Designing a minibinder against a putative HTH transcriptional regulator from Rhizobium

Target sequence, possibly a single domain of the protein: MRSFGLCEERGRGLDKSLIEIEAQHLPAPDFISSENSMRVVLFAPKSFAQMSKAEKLRACFFHCVLRWFTHDYMSNATLRERFSLPPEEYQAVSAIIAESIKFDRIAPADPDQGRRNARYVPYWAA

Starting binder, 65 residues: QEPIEVIDIDMDDEILSRLSPEGRRNYEIFKKHSDSDSDDDDRINALALLVVIELLSKGLIRFSR

Predicted structure:
């Protein structure tokens, strides 16, 4: 028997906002402060081929942070899916991950992890 | 690249009072350092993201789409 009162739908408004950001493959948003406000700037969707290296690195970091806050990890597979890339592109995605680690924006979840099923977290969580 | 949507969030006293202590701290750090061209721009953006996620999760803001 299934009870809808006990089967939590994930945070309804929040889930839609997160899904919209990643499902549309938006570049990472910008955040701008003014005296008593915050401005969130959303950009037009881009394919992986259209994104610059800097945009790919920011998208990687943003994806990693979103996964962390939804109690999950980033992996090559999740980031590849975020970029709408097929499995044969795993090395292109691994290069982005490696560069993100080099710039201290993300870190391995376990420093002793092997390459298979490697998981990544934002730099502050390692 | 051209922005498709710009959302301005009024961070008034009511909004700030509903943030967690950590959320308020994150907002104050973002506010203080948001104009910096320092090496920590991604860190500052991460703090802003955390604030926005908290506001969304509490129903205090929503995106129009």
């Amino acid at each position: 028997m299934r009870s809808f009162g006990l089967c939590e739908e994930r945070g309804r408004g929040l889930d839609k906002s997160l899904i919209e950001i990643e499902a549309q493959h938006l570049p990472a948003p910008d955040f701008i402060s003014s005296e008593n406000s915050m401005r969130v700037v959303l950009f037009a969707p881009k394919s992986f081929a259209q994104m610059s290296k800097a945009e790919k690195l920011r998208a990687c970091f943003f994806h990693c942070v979103l996964r962390w806050f939804t109690h999950d990890y980033m992996s090559n597979a999740t980031l590849r899916e975020r970029f709408s890339l097929p499995p044969e592109e795993y090395q292109a995605v691994s290069a982005i991950i490696a560069e993100s680690i080099k710039f201290d924006r993300i870190a391995p979840a376990d420093p002793d992890q092997g390459r298979r099923n490697a998981r990544y977290v934002p730099y502050w969580a390692a | 690249q051209e922005p498709i949507e710009v959302i301005d969030i009024d961070m008034d006293d009511e909004i700030l009072s509903r943030l967690s202590p950590e959320g308020r701290r994150n907002y104050e750090i973002f506010k203080k350092h948001s104009d910096s061209d320092s090496d920590d721009d991604d860190r500052i953006n991460a703090l802003a993201l955390l604030v926005v996620i908290e506001l969304l999760s509490k129903g205090l803001i929503r995106f129009s789409r």

The site has two parts. The binder's first strand pairs with the target's strand around Met38 to Leu42, while its second and third helices cover target Phe31 and Met38, the third also reaching Phe61, Phe62, Val65 and Phe69. All structures and effects described here come from computation, and none was measured. Each round tries one swap on the best design so far.

Round 1. What does S34P do in a binder loop? Result: predicted binding is about the same. Binder Ser34 rests against target Ser33, whereas proline finds no lasting partner, and binder Phe63 now meets target Ser17. The serine contact seems dispensable, but the swap is not kept.

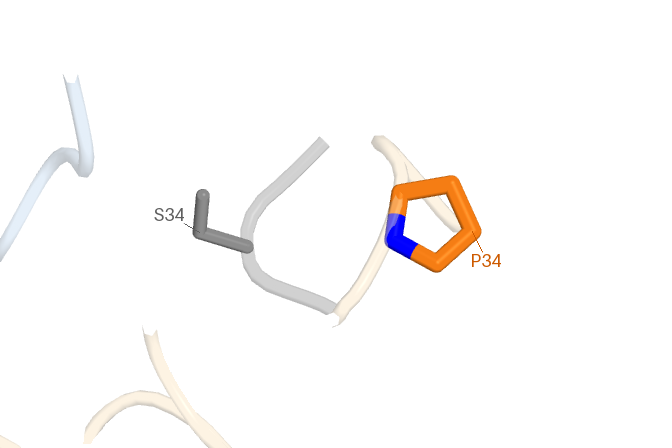
S34P, with the old binder laid onto the new pose and no target residue near enough to draw; close-ups show the old side chain in gray, the new in orange and target residues in blue. Only one of the repeated predictions is pictured each time, with dashes for its possible hydrogen bonds; the discussion ignores those that don't recur across predictions.

Round 2. How does D13E fare in the binder's first helix? Result: computed binding hardly moves. Neither acid makes steady contact with the target, so the extra length probably has nothing to act on. Asp13 stays.

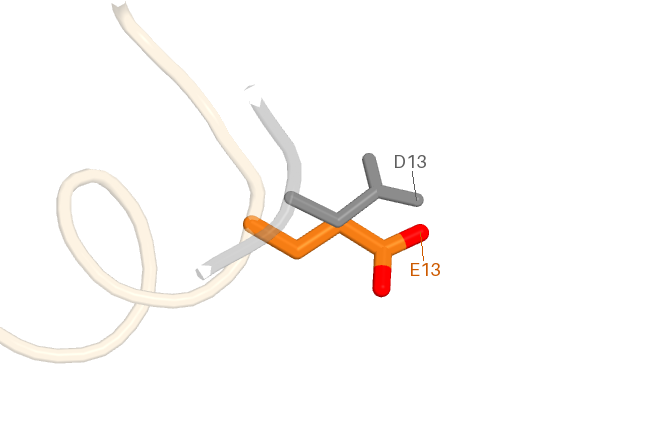
D13E, with no target residue close enough to show.

Round 3. What follows from S57Q in the binder's third helix? Result: no real change is predicted. Serine only grazes target Leu14, and the longer glutamine merely brushes target Arg12 and Phe69. The swap is set aside.

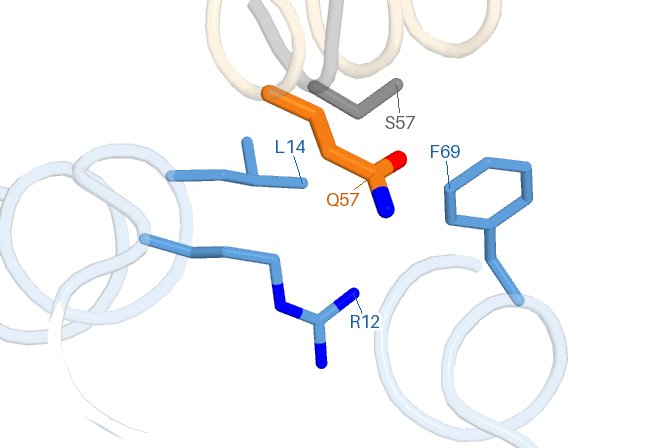
S57Q beside target Arg12, Leu14 and Phe69.

Round 4. What about M11K, in the loop after the binder's strand? Result: a large predicted loss, and the swap is dropped. Met11 lies against target Ser37 and forms a backbone hydrogen bond with Asn36. With lysine, the complex cannot be placed reliably, so its contacts are unknown. A charge may be poorly tolerated where the nonpolar methionine sits.

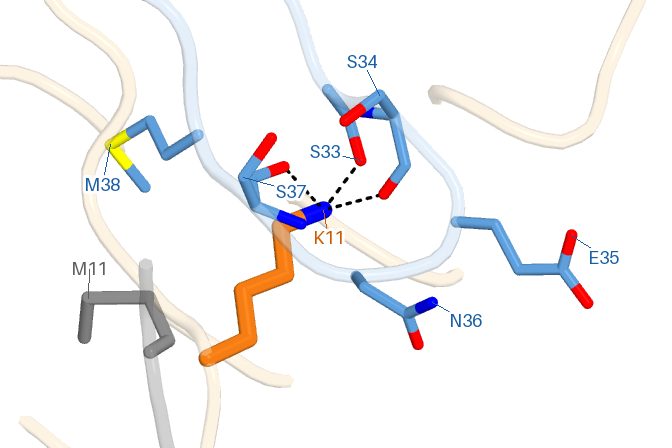
M11K with target residues Ser33 through Met38.

Round 5. How does P3V play out, just before the binder's strand? Result: the design is predicted to bind much more tightly and becomes the best design so far. Proline touches target Val41, while valine reaches Phe43 too. Being branched and suited to extended backbones, valine plausibly fits this greasy strand surface better. Elsewhere, binder Glu2 settles against target Ala44, and binder Arg43 and Asn45 hydrogen-bond to the backbones of target Asp104 and Phe31, respectively. Binder Asp42 loses its salt bridge to target Arg105.

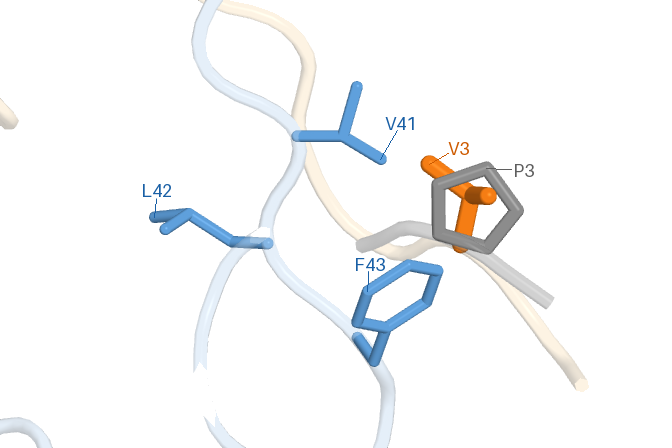
P3V next to target Val41, Leu42 and Phe43.

Round 6. What happens with Y27R in the binder's second helix? Result: computed binding goes down, so Tyr27 stays. The tyrosine lies on target Met38, and arginine trades that for a hydrogen bond to target Ser33. Binder Asp42 also leaves target Phe61. An aromatic ring over methionine is probably worth more than the new polar link.

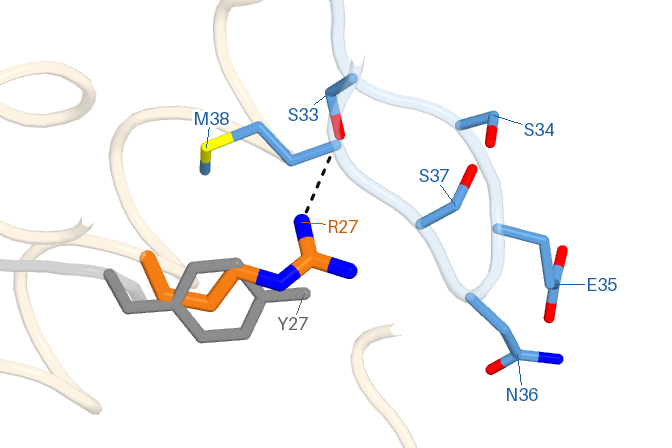
Y27R with the target stretch from Ser33 to Met38.

Round 7. What comes of D42E in the binder's third helix? Result: it underperforms in silico and is discarded. Asp42 now sits against target Arg58 and Phe61, forming a salt bridge with Arg58. Glutamate keeps Phe61 but touches target Arg105 in place of Arg58, and binder Asn45 also stops packing against Arg58. The longer acid appears to fit less well here despite having the same charge.

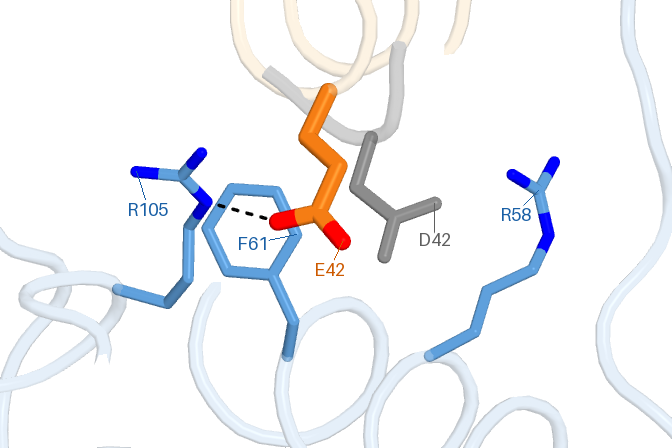
D42E among target Arg58, Phe61 and Arg105.

Round 8. What is the effect of N45Q, also in the third helix? Result: a predicted gain, carried forward into the best design so far. Both amides lie against target Phe31 and Arg58, hydrogen-bonding to Arg58 and to the Phe31 backbone. Glutamine also reaches target Phe62, so its extra carbon seems to add packing without sacrificing polar contacts.

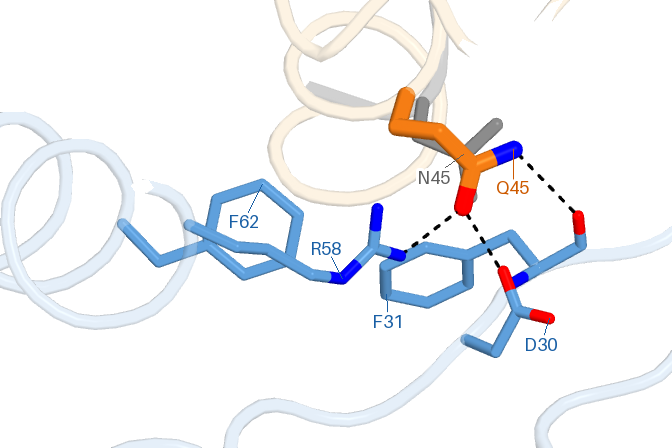
N45Q amid target Asp30, Phe31, Arg58 and Phe62.

Round 9. How does F63L do in the binder's tail? Result: it is roughly even in silico, and Phe63 remains. Leucine keeps target Ser17, Leu18 and Val40 but loses Lys16, while binder Leu56 picks up target Leu14. A smaller hydrophobic side chain apparently serves as well.

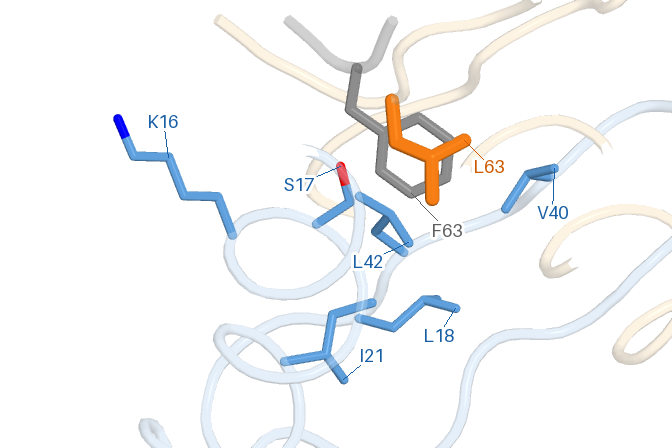
F63L near target Lys16, Ser17, Leu18, Ile21, Val40 and Leu42.

Round 10. And R62H, in the same loop? Result: computed binding stays level. Neither side chain engages the target consistently, which likely explains why giving up the charge matters little. Arg62 is retained.

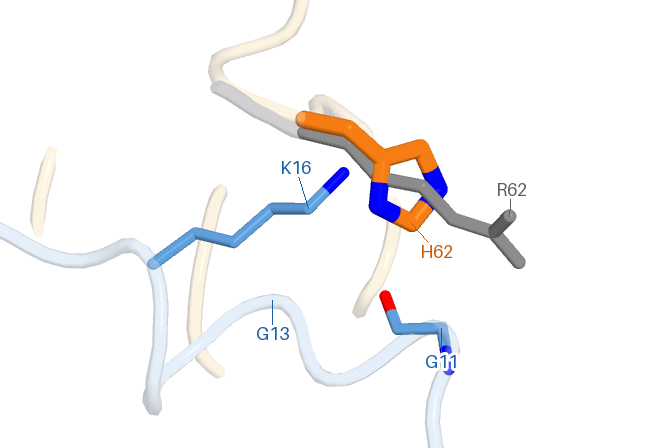
R62H with target Gly11, Gly13 and Lys16.

Round 11. What does E5R bring to the binder's strand? Result: computed binding goes up, giving a new best design so far. Both residues lie against target Leu42 and share the same backbone bonding with it. Elsewhere, binder Ala46 gains target Trp124 and binder Ser57 gains target Phe69, while binder Leu49 loses target Leu18. The local contacts do not explain the gain. A positive charge might suit nearby target Glu20, but no salt bridge is seen.

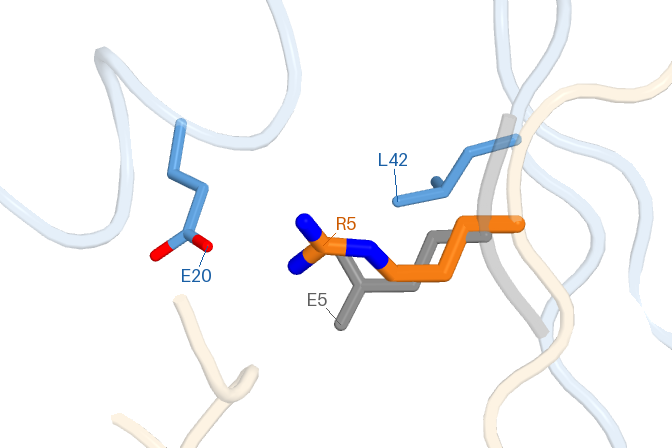
E5R alongside target Glu20 and Leu42.

Round 12. How does I7V fare further along that strand? Result: predicted binding is essentially unchanged, and Ile7 stays. The shorter valine keeps the backbone hydrogen bond to target Val40 but no longer reaches Leu42, while binder Ser57 gains target Leu14. Backbone pairing may matter more here than side-chain reach.

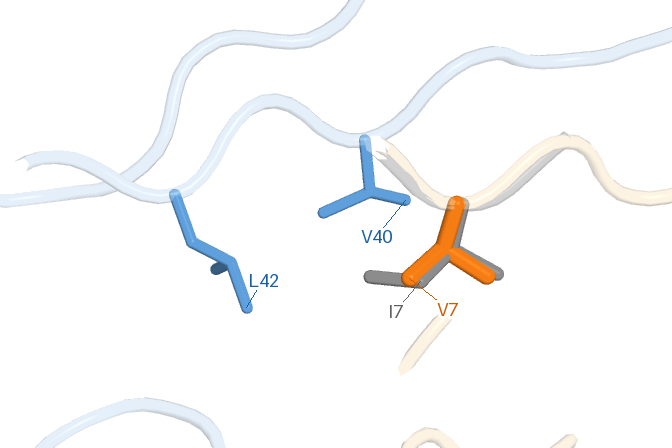
I7V by target Val40 and Leu42.

Round 13. What does D42E do now that the binder carries Gln45 and Arg5? Result: it performs about equally in silico and is not adopted. Glutamate again lacks the salt bridge to target Arg58, but this time stays against both Arg58 and Phe61. Holding that packing may explain the milder outcome, suggesting that a swap's effect depends on its surroundings.

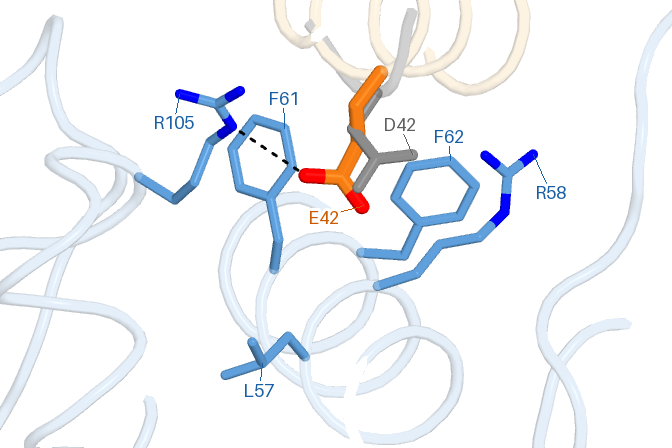
D42E with target Leu57, Arg58, Phe61, Phe62 and Arg105.

Round 14. What about L56V in the binder's third helix? Result: neither gain nor loss is predicted, so Leu56 remains. Both side chains touch target Ser17, and binder Ser57 picks up target Leu14. Leucine's extra bulk seems unnecessary.

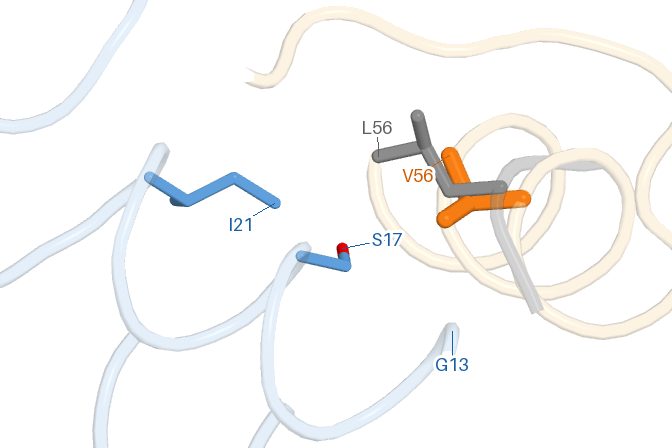
L56V near target Gly13, Ser17 and Ile21.

Round 15. What follows from E2R at the binder's N-terminus? Result: computed binding holds steady, and Glu2 stays. Arginine preserves the backbone hydrogen bond with target Ala44 but no longer packs against it, and binder Ala48 slips off target Met38. This position probably contributes mainly through its backbone.

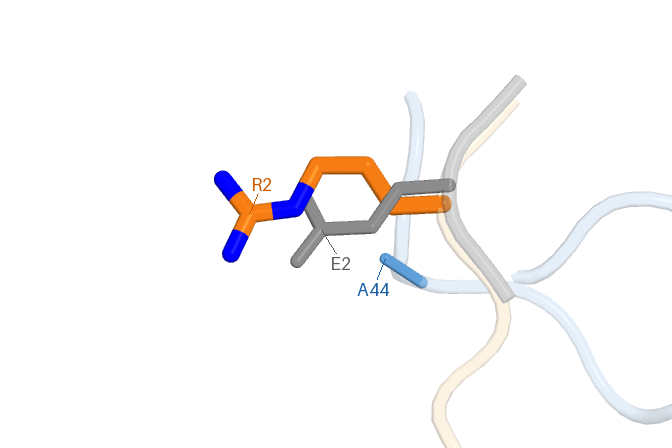
E2R beside target Ala44.

Round 16. How does I9L play out in the binder's strand? Result: the design is predicted to bind more weakly, so Ile9 stays. Both residues make a backbone hydrogen bond with target Met38. Leucine adds contact with target Val40 and binder Leu49 regains target Leu18, but binder Val51 loses Met38. Isoleucine's branching near the backbone may better support the strand and the packing around it.

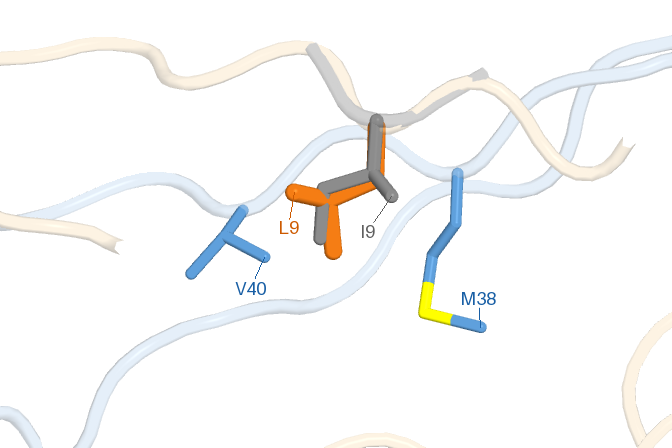
I9L with target Met38 and Val40.

Round 17. What happens with A48S in the binder's third helix? Result: computed binding drops sharply, and the swap is rejected. Both residues sit against target Phe31 and Met38, where a hydroxyl is probably costly to bury. Binder Asp42 also leaves target Arg58 and Phe61 for a salt bridge with Arg105, and binder Gln45 loses its hydrogen bond to Arg58.

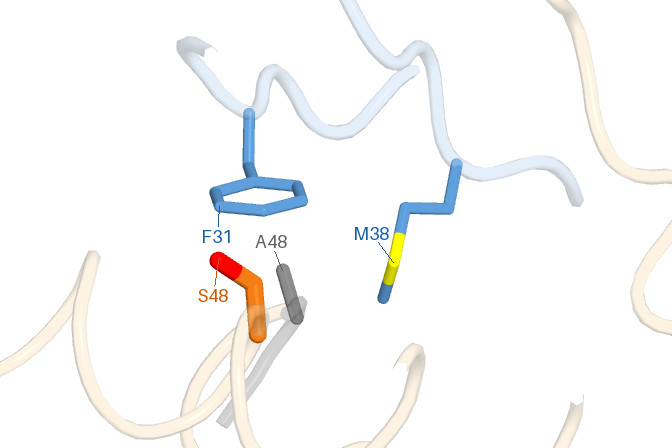
A48S against target Phe31 and Met38.

Round 18. What is the effect of I4F in the binder's strand? Result: the prediction is much the same, and Ile4 stays. Phenylalanine keeps the backbone bond to target Leu42 and the packing on Leu42 and Phe43, but loses Ala44. The larger ring offers no evident advantage.

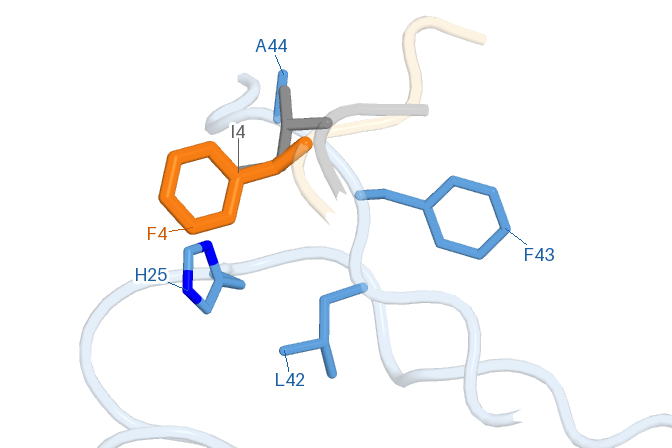
I4F near target His25, Leu42, Phe43 and Ala44.

The best design overall carries P3V, N45Q and E5R. It is predicted to bind much more tightly than the starting binder, with a confidently modelled interface.

Final sequence: QEVIRVIDIDMDDEILSRLSPEGRRNYEIFKKHSDSDSDDDDRIQALALLVVIELLSKGLIRFSR

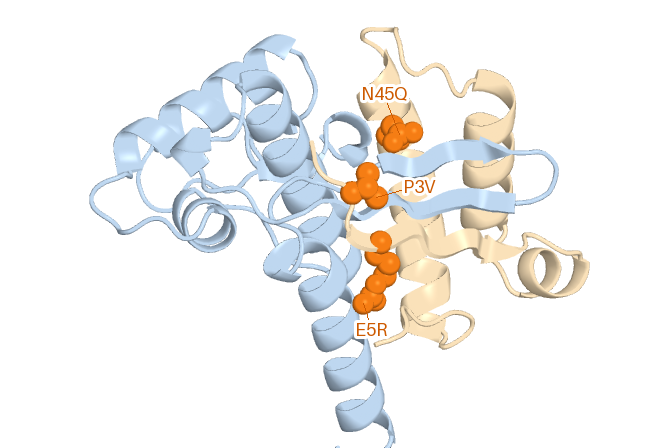
The final complex, with the target in pale blue, the binder in pale orange and the changed side chains as orange spheres.

What does this target want from a binder? The predictions favor backbone pairing from binder positions 2 to 11 along target Ala44 to Asn36. Within that stretch they prefer valine at 3 against target Val41 and Phe43, arginine over glutamate at 5, isoleucine over leucine at 9, and methionine over lysine at 11.

They also favor a nonpolar cover for target Phe31 and Met38, supplied by binder Tyr27, Phe30, Ala48, Leu49, Val51 and Val52. Beside it, binder Gln45 combines hydrogen bonds with reach to target Phe62, and the short acid Asp42 pairs with target Arg58.

The main things to avoid, by these predictions, are lysine at binder position 11, serine at 48 and arginine at 27, each of which brings charge or polarity to a packing site. Glutamate at 42 is at best neutral. The swaps tried at 2, 4, 7, 13, 34, 56, 57, 62 and 63 make little computed difference.